A tryptophan on a β-strand stood out in this site on ribosome-binding factor A, which also included an alanine-rich helical face edged with charged residues. The binder was a 91-residue minibinder with four helices.

Target sequence: MKSMSARQSKVANEVQHIVALALVQGRIPSTLPLTRITVMECWISADLRVARAYLQVPAELNTPEFFADANAQLAKAMRKILANGLATKYTPDISFWPAETEISYPAPQKDIIK

Starting binder, the first working design: MIRKLERKLHKLLIDFFETAWEVKQNPTKKNLRKMKKVYREMERVARELERELEREGKSPEEVEEFLFDMLGGLPALYLRKMKKLVKAYNQ

A model of the two together, with the target as the first chain:
Amino acid sequence: MKSMSARQSKVANEVQHIVALALVQGRIPSTLPLTRITVMECWISADLRVARAYLQVPAELNTPEFFADANAQLAKAMRKILANGLATKYTPDISFWPAETEISYPAPQKDIIK
Amino acid sequence: MIRKLERKLHKLLIDFFETAWEVKQNPTKKNLRKMKKVYREMERVARELERELEREGKSPEEVEEFLFDMLGGLPALYLRKMKKLVKAYNQ
């Protein structure tokens, strides 16, 4: 991911706080064990419209399926929570990704691109 | 523009995971068709984004890294998994 400006970093930190609190408070209905998720960091795009939350989970949960389910169950609900909590002009769409730990994503798949 | 395509692809990725969840919960051929429709739109937008990056002078490696950062390998992997699931449930 590209480095962030000071403004991007400030907004990303606010996003991280909001996301972490929402997961702990159980504000989003989910089949996932949200209390076992740690939000390690967030990234936000230069236009502040795309955000990513990088999550650490116990090794047995750290699978591609977990993150597919997290995006399916959490992404739109979390955007609504961000809309209420951020003072930015536009609310970022947010997605969820593994932190840089032991998960091994497949090598780049060219099916969707080529 | 590249930022507009980036935002569109990110939104489609979220929609894709939602349709994949629907297939997982109710593995009908109809739900799989919805998932495939979103995947095809992702392919179209990703190719458009690739062309715009190349137009700006990005190397093939830079283009591949940019798209991998946005998508990873997860959409293609999960589409294959959901196809298998639907096939199994409709026998």

All structures and binding effects here were model predictions, and experiments might show something different.

## Mutant 1

R7K+D15E+E18G changed three charged residues in binder helix 1. R7 had formed a salt bridge with target D47 and lain against R49 and V50, while D15 and E18 had paired with target K76. When introduced together, the mutations were predicted to impair binding severely, and no reliable binding mode emerged. R7K and D15E preserved charge but altered geometry, which may have disturbed the salt bridges.

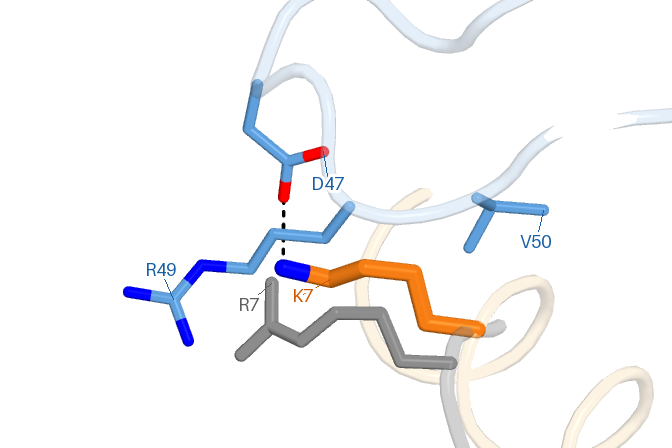
R7K beside target D47, R49 and V50, with the old side chain gray, the new one orange and target residues blue. Each close-up shows one of several predicted models, with close polar atoms joined by dashes; the description keeps to bonds found in a majority of the models.

## Mutant 2

In R3M+Y39L+L71F, binder R3 had rested on target D47, Y39 had no lasting partner, and L71 had grazed target W97, I112 and I113. This mutant was modelled as binding far more loosely and could not be placed with confidence. Losing a positive charge near D47 or crowding the tryptophan could have been responsible.

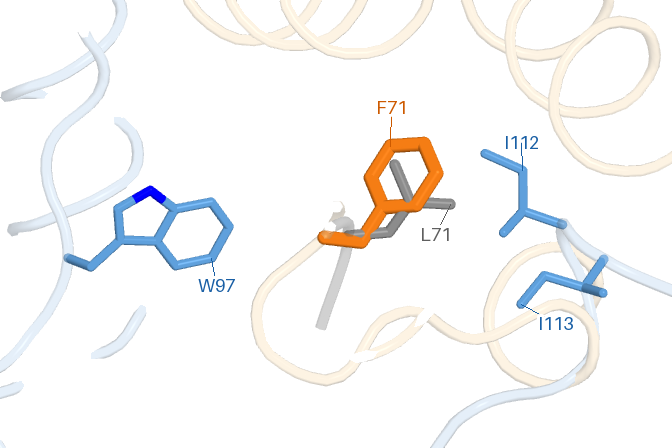
L71F overlaid on the earlier pose, near target W97, I112 and I113.

## Mutant 3

H10P+K11R+P75I replaced a histidine that had nestled against target V50, D93 and I94 and hydrogen-bonded to S95. Binder K11 had only brushed target D93, and P75 had made no regular contact. Against the working design, the prediction was a much poorer binder with no settled pose. Proline lacks the amide hydrogen that helices rely on, so H10P plausibly distorted helix 1 as well as removing contacts.

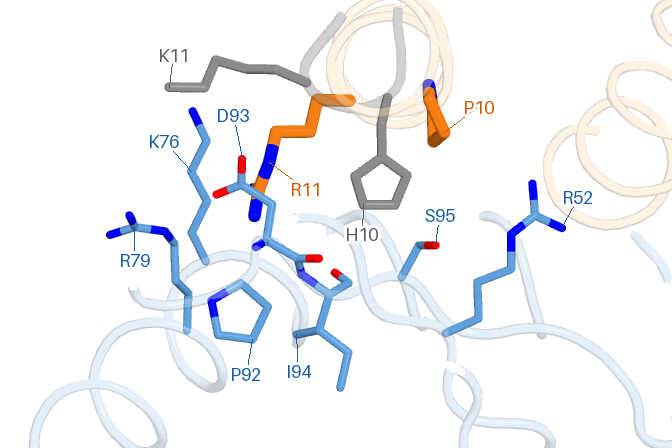
H10P+K11R overlaid on the earlier pose, near target residues including D93, I94 and S95.

## Mutant 4

F17Y+G73F added a hydroxyl to the ring lying on target A68, N71 and A72, and replaced a binder loop glycine with no steady partner. The mutant seemed, in the model, to bind much less strongly, and its placement was uncertain. Glycine permits turns that other residues resist, so the loop may have been strained, although its effect was not isolated.

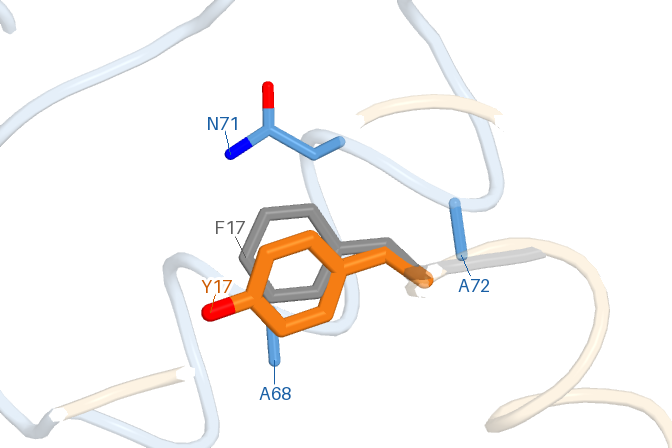
F17Y overlaid on the earlier pose, beside target A68, N71 and A72.

## Mutant 5

R3Y+F17Q+Y39L removed that same ring from the target helix, along with the arginine beside target D47 and the noncontacting binder Y39. These mutations greatly impaired predicted binding, leaving no dependable complex. Glutamine would probably cover the target's alanine methyl groups less well than a flat aromatic ring.

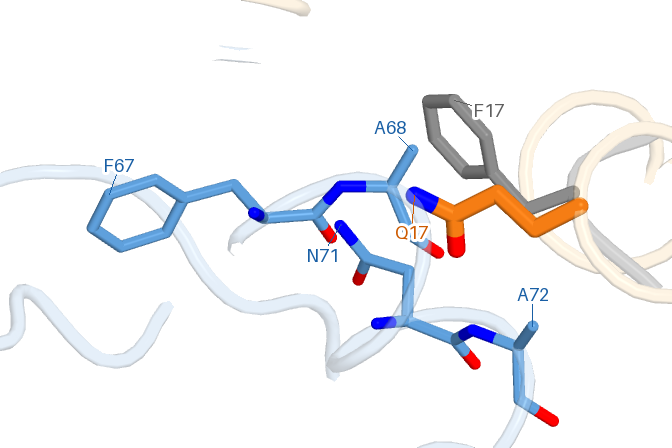
F17Q overlaid on the earlier pose, beside target F67, A68, N71 and A72.

## Mutant 6

In W21E+L67E+F68M, binder W21 had covered target D69, A72 and Q73, F68 had touched target P108, and L67 had no stable contact. Computed binding was looser. M68 still met P108, and E67 skimmed target K110 and I112, but E21 sat near the like-charged target D69, and binder E18 lost its packing against A72. Trading a broad ring for charge repulsion was the likeliest cost.

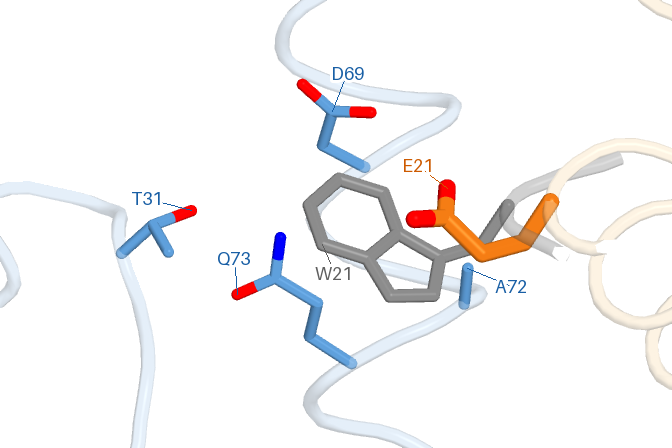
W21E beside target T31, D69, A72 and Q73.

## Mutant 7

F17Y+F66V altered the ring on target A68, N71 and A72 and shrank a binder helix 3 residue with no persistent target contact. The pair was predicted to leave a far poorer binder than the working design. With no trustworthy pose, the contacts offered no explanation.

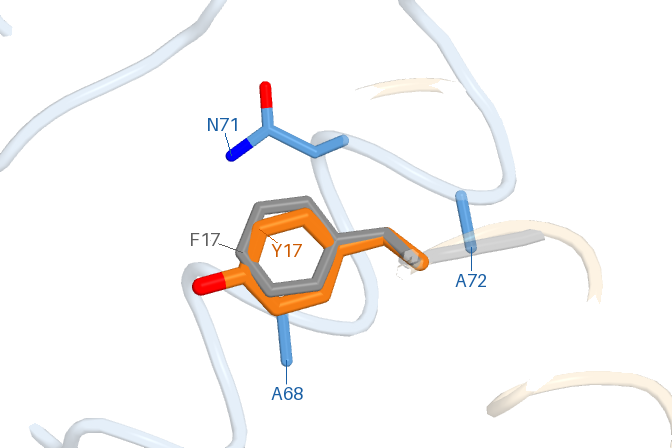
F17Y superimposed on the earlier pose, with target A68, N71 and A72.

## Mutant 8

In L13Y+F17K+K24R, binder L13 had leaned on target W97, F17 had covered the alanine-rich face, and K24 had paired with target D69. The mutant appeared to bind much less strongly in the prediction, which found no convincing arrangement. A charge over the alanines or extra bulk against W97 may have been poorly tolerated.

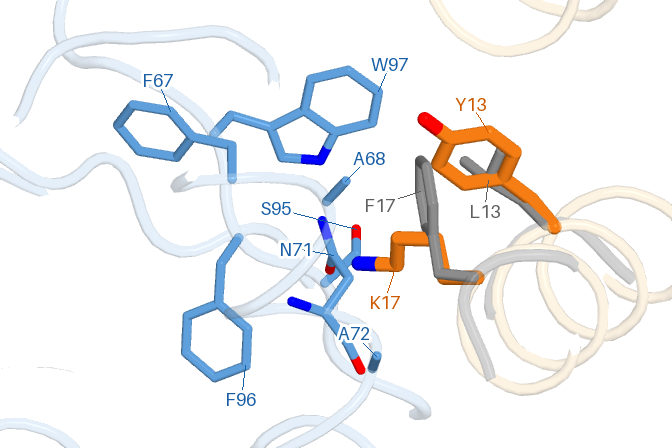
L13Y+F17K overlaid on the earlier pose, near target residues including A68, N71, A72 and W97.

## Mutant 9

F17Y+E18G+F66V repeated mutant 7 and also removed the glutamate that had touched target A72 and formed a salt bridge with K76. Together, the mutations greatly improved predicted binding, and this became the working design.

Y17 kept the old ring's partners, while G18 hardly reached A72. Binder I14 gained contact with target S95, binder D69 gained a salt bridge to target R52, and binder L77 left target P64. Only E18G separated this mutant from mutant 7, so it made the difference in this background, perhaps by letting the helices settle together differently. It had not rescued mutant 1, so its benefit apparently depended on the accompanying residues.

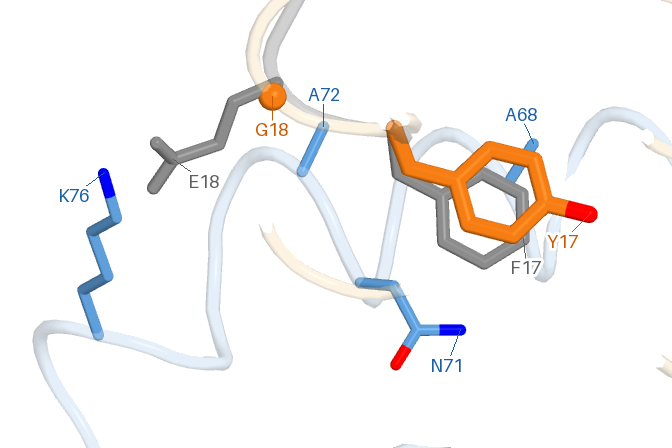
F17Y+E18G beside target A68, N71, A72 and K76.

## Mutant 10

H10Y+L74M+Y78L changed the histidine bonded to target S95 and two residues of binder helix 4. L74 had contacted target P64, Y105 and P106, and Y78 had lain on target E65 and A68. Modelled binding was far looser, without a well-defined complex. Tyrosine may have been too large for the histidine's niche, or leucine too small to replace Y78.

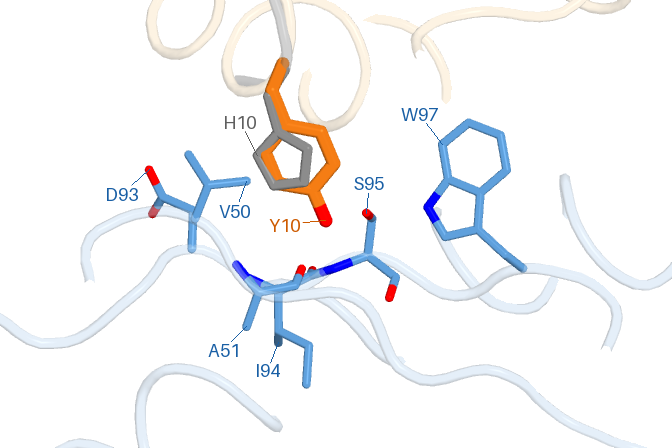
H10Y overlaid on the earlier pose, near target residues including V50, D93, I94 and S95.

## Mutant 11

In I14R+Y39E+L77V, binder I14 had sat against target A75 and S95. Y39 had brushed target D111 and I112, and L77 had grazed target P106. Against the working design, a much poorer binder was predicted, with no clear placement. Long, charged arginine probably fitted badly where the target's helix met its strand.

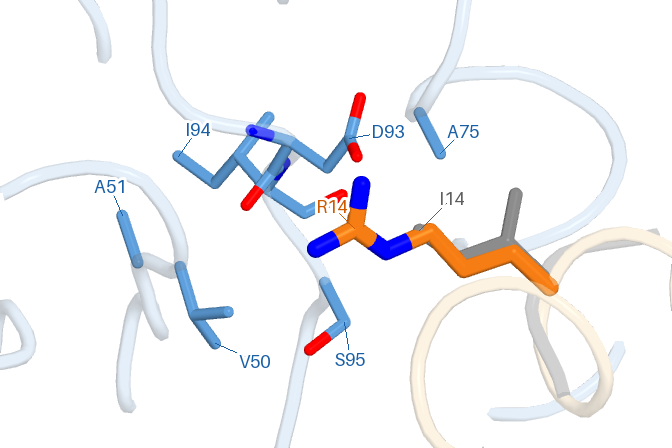
I14R overlaid on the earlier pose, near target residues including A75, I94 and S95.

## Mutant 12

E43Q+E64A neutralized two binder glutamates that had only lightly touched target I112 and K110, respectively. The mutant seemed to bind more strongly in the model and became the working design. Q43 lay against target I113 and hydrogen-bonded to the backbone of K114, while A64 made no lasting contact. A better hold on the target's tail may have helped, as might the removal of negative charge.

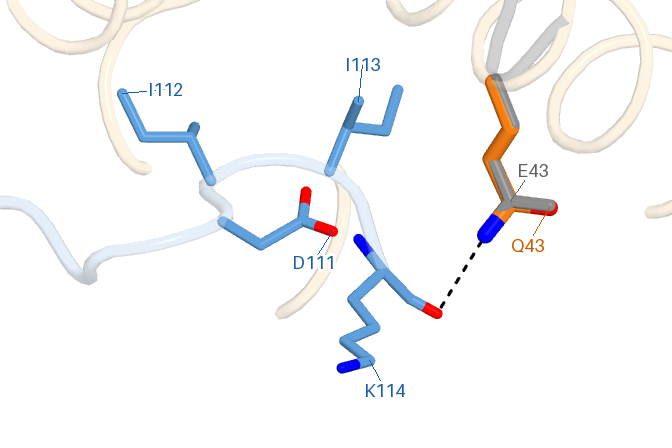
E43Q beside target D111, I112, I113 and K114.

## Mutant 13

I14S+A46M+L74F shrank the residue against target A75 and S95 and enlarged two others: A46, just reaching target I113, and L74, resting on target P64. The combination sharply impaired computed binding and yielded no reliable pose. Serine may have left a hydrophobic gap, or the larger side chains may have crowded their neighbors.

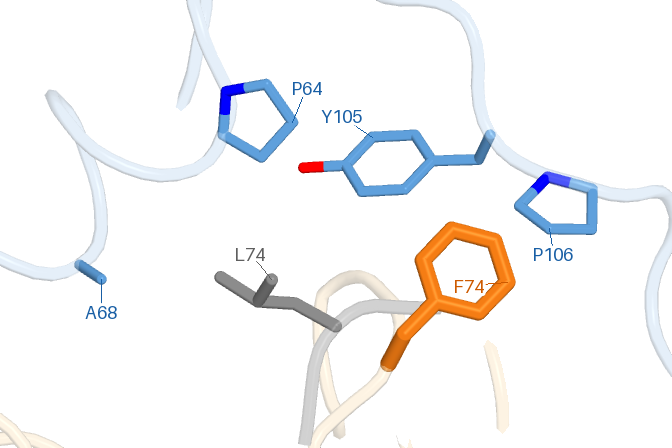
L74F overlaid on the earlier pose, beside target P64, A68, Y105 and P106.

## Mutant 14

R7G+Y17F removed the arginine paired with target D47 and restored the original ring over target A68, N71 and A72. Predicted binding was much looser, and the pose was uncertain. Glycine at position 7 could form no salt bridge and may have weakened the helix, though the lost hydroxyl could also have mattered.

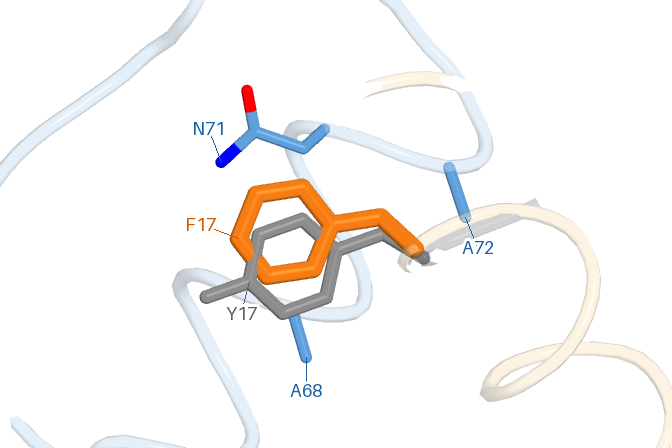
Y17F beside target A68, N71 and A72.

## Mutant 15

In I14E+Q43G+D69M, binder I14 had met target A75 and S95, and Q43 had held the target's tail. Binder D69 had engaged target R52 through a salt bridge and a backbone hydrogen bond. The mutations were predicted to leave a far poorer binder, with no credible pose. Burying a carboxylate at position 14 could have been costly, but three separate patches changed at once.

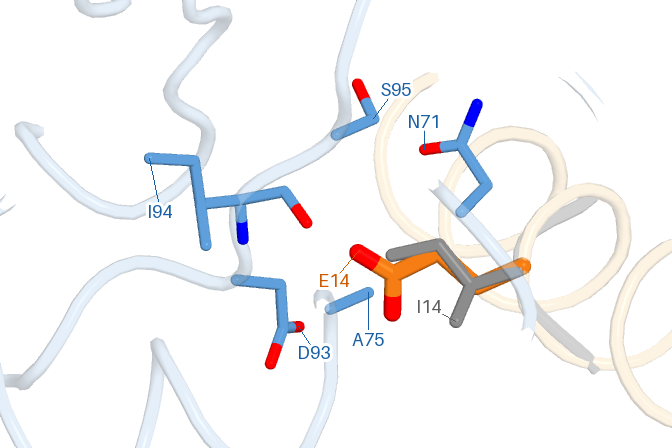
I14E overlaid on the earlier pose, near target N71, A75, D93, I94 and S95.

## Mutant 16

Q43E+L74I+L77G reverted the glutamine at target I113 and K114, reshaped the leucine on target P64, and removed a side chain that no longer had a steady partner. This mutant appeared to bind more strongly in the prediction and became the working design.

E43 kept contact with I113 but lost the hydrogen bond, I74 stayed on P64, and G77 had no regular partner. These contacts did not explain the gain, but they suggested that the hydrogen bond from mutant 12 was dispensable.

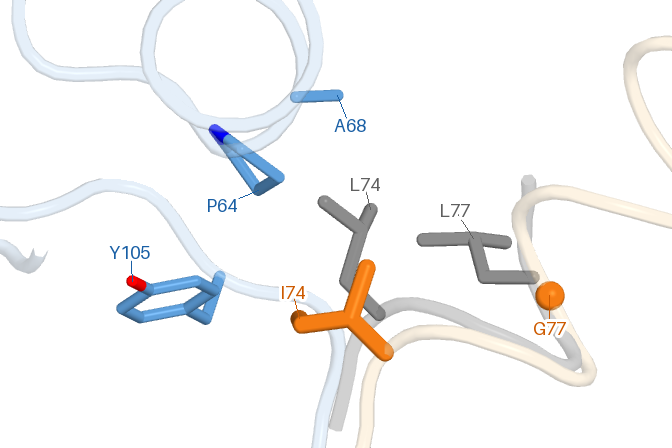
L74I+L77G beside target P64, A68 and Y105.

## Mutant 17

R7D+I14K+D69E reversed the charge facing target D47, replaced the isoleucine against target A75 and S95, and lengthened the acid paired with target R52. When introduced, these mutations severely impaired predicted binding, and no dependable complex emerged. Repulsion from D47 and burial of the lysine were both plausible causes.

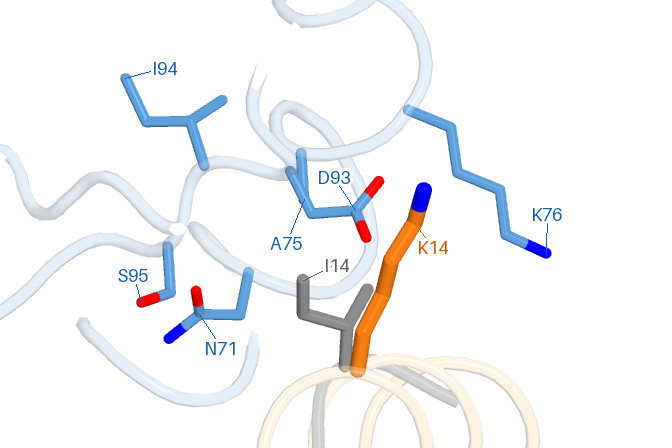
I14K overlaid on the earlier pose, near target residues including A75, K76 and S95.

## What the predictions favored

Mutant 16 was the best design overall, with far better predicted binding than the start. It carried F17Y+E18G+E64A+F66V+L74I+L77G.

Final sequence: MIRKLERKLHKLLIDFYGTAWEVKQNPTKKNLRKMKKVYREMERVARELERELEREGKSPEEVAEVLFDMLGGIPAGYLRKMKKLVKAYNQ

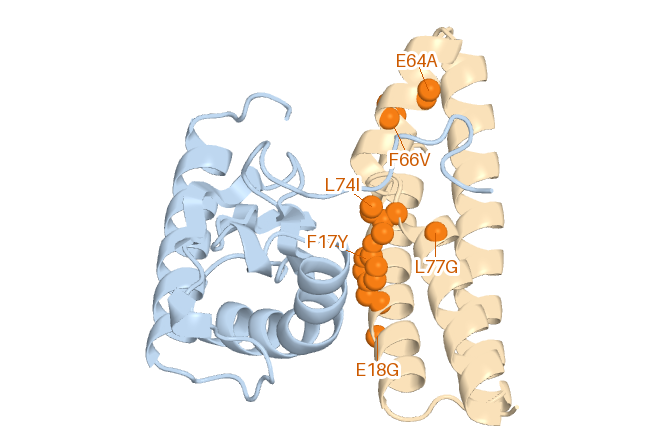
The final complex, with the target pale blue, the binder pale orange and side chains that differ from the start as orange spheres.

The predictions favored an interface carried by binder helix 1. Against the target's strands, it placed histidine at position 10 by S95 and aliphatic side chains at 13, on W97, and 14, between A75 and S95. Against the target's alanine-rich helix, it placed aromatic rings at 17 and 21. Glycine was preferred to glutamate at 18 when binder Y17 and V66 were present.

Complementary charges surrounded this center: binder R7 with target D47, binder D15 with target K76, binder K24 with target E65 and D69, binder D69 with target R52, and binder K81 with target E65. Hydrophobic binder residues covered the edges, with I74 on target P64, Y78 on target E65 and A68, and F68 and L71 on the isoleucines of the target's tail.

Because mutations came in groups, the changes to avoid remained inferences. The predictions disfavored mutants with proline or tyrosine at binder position 10, charged or small polar residues at 14, nonaromatic polar residues at 17 or 21, or any tested replacement of R7.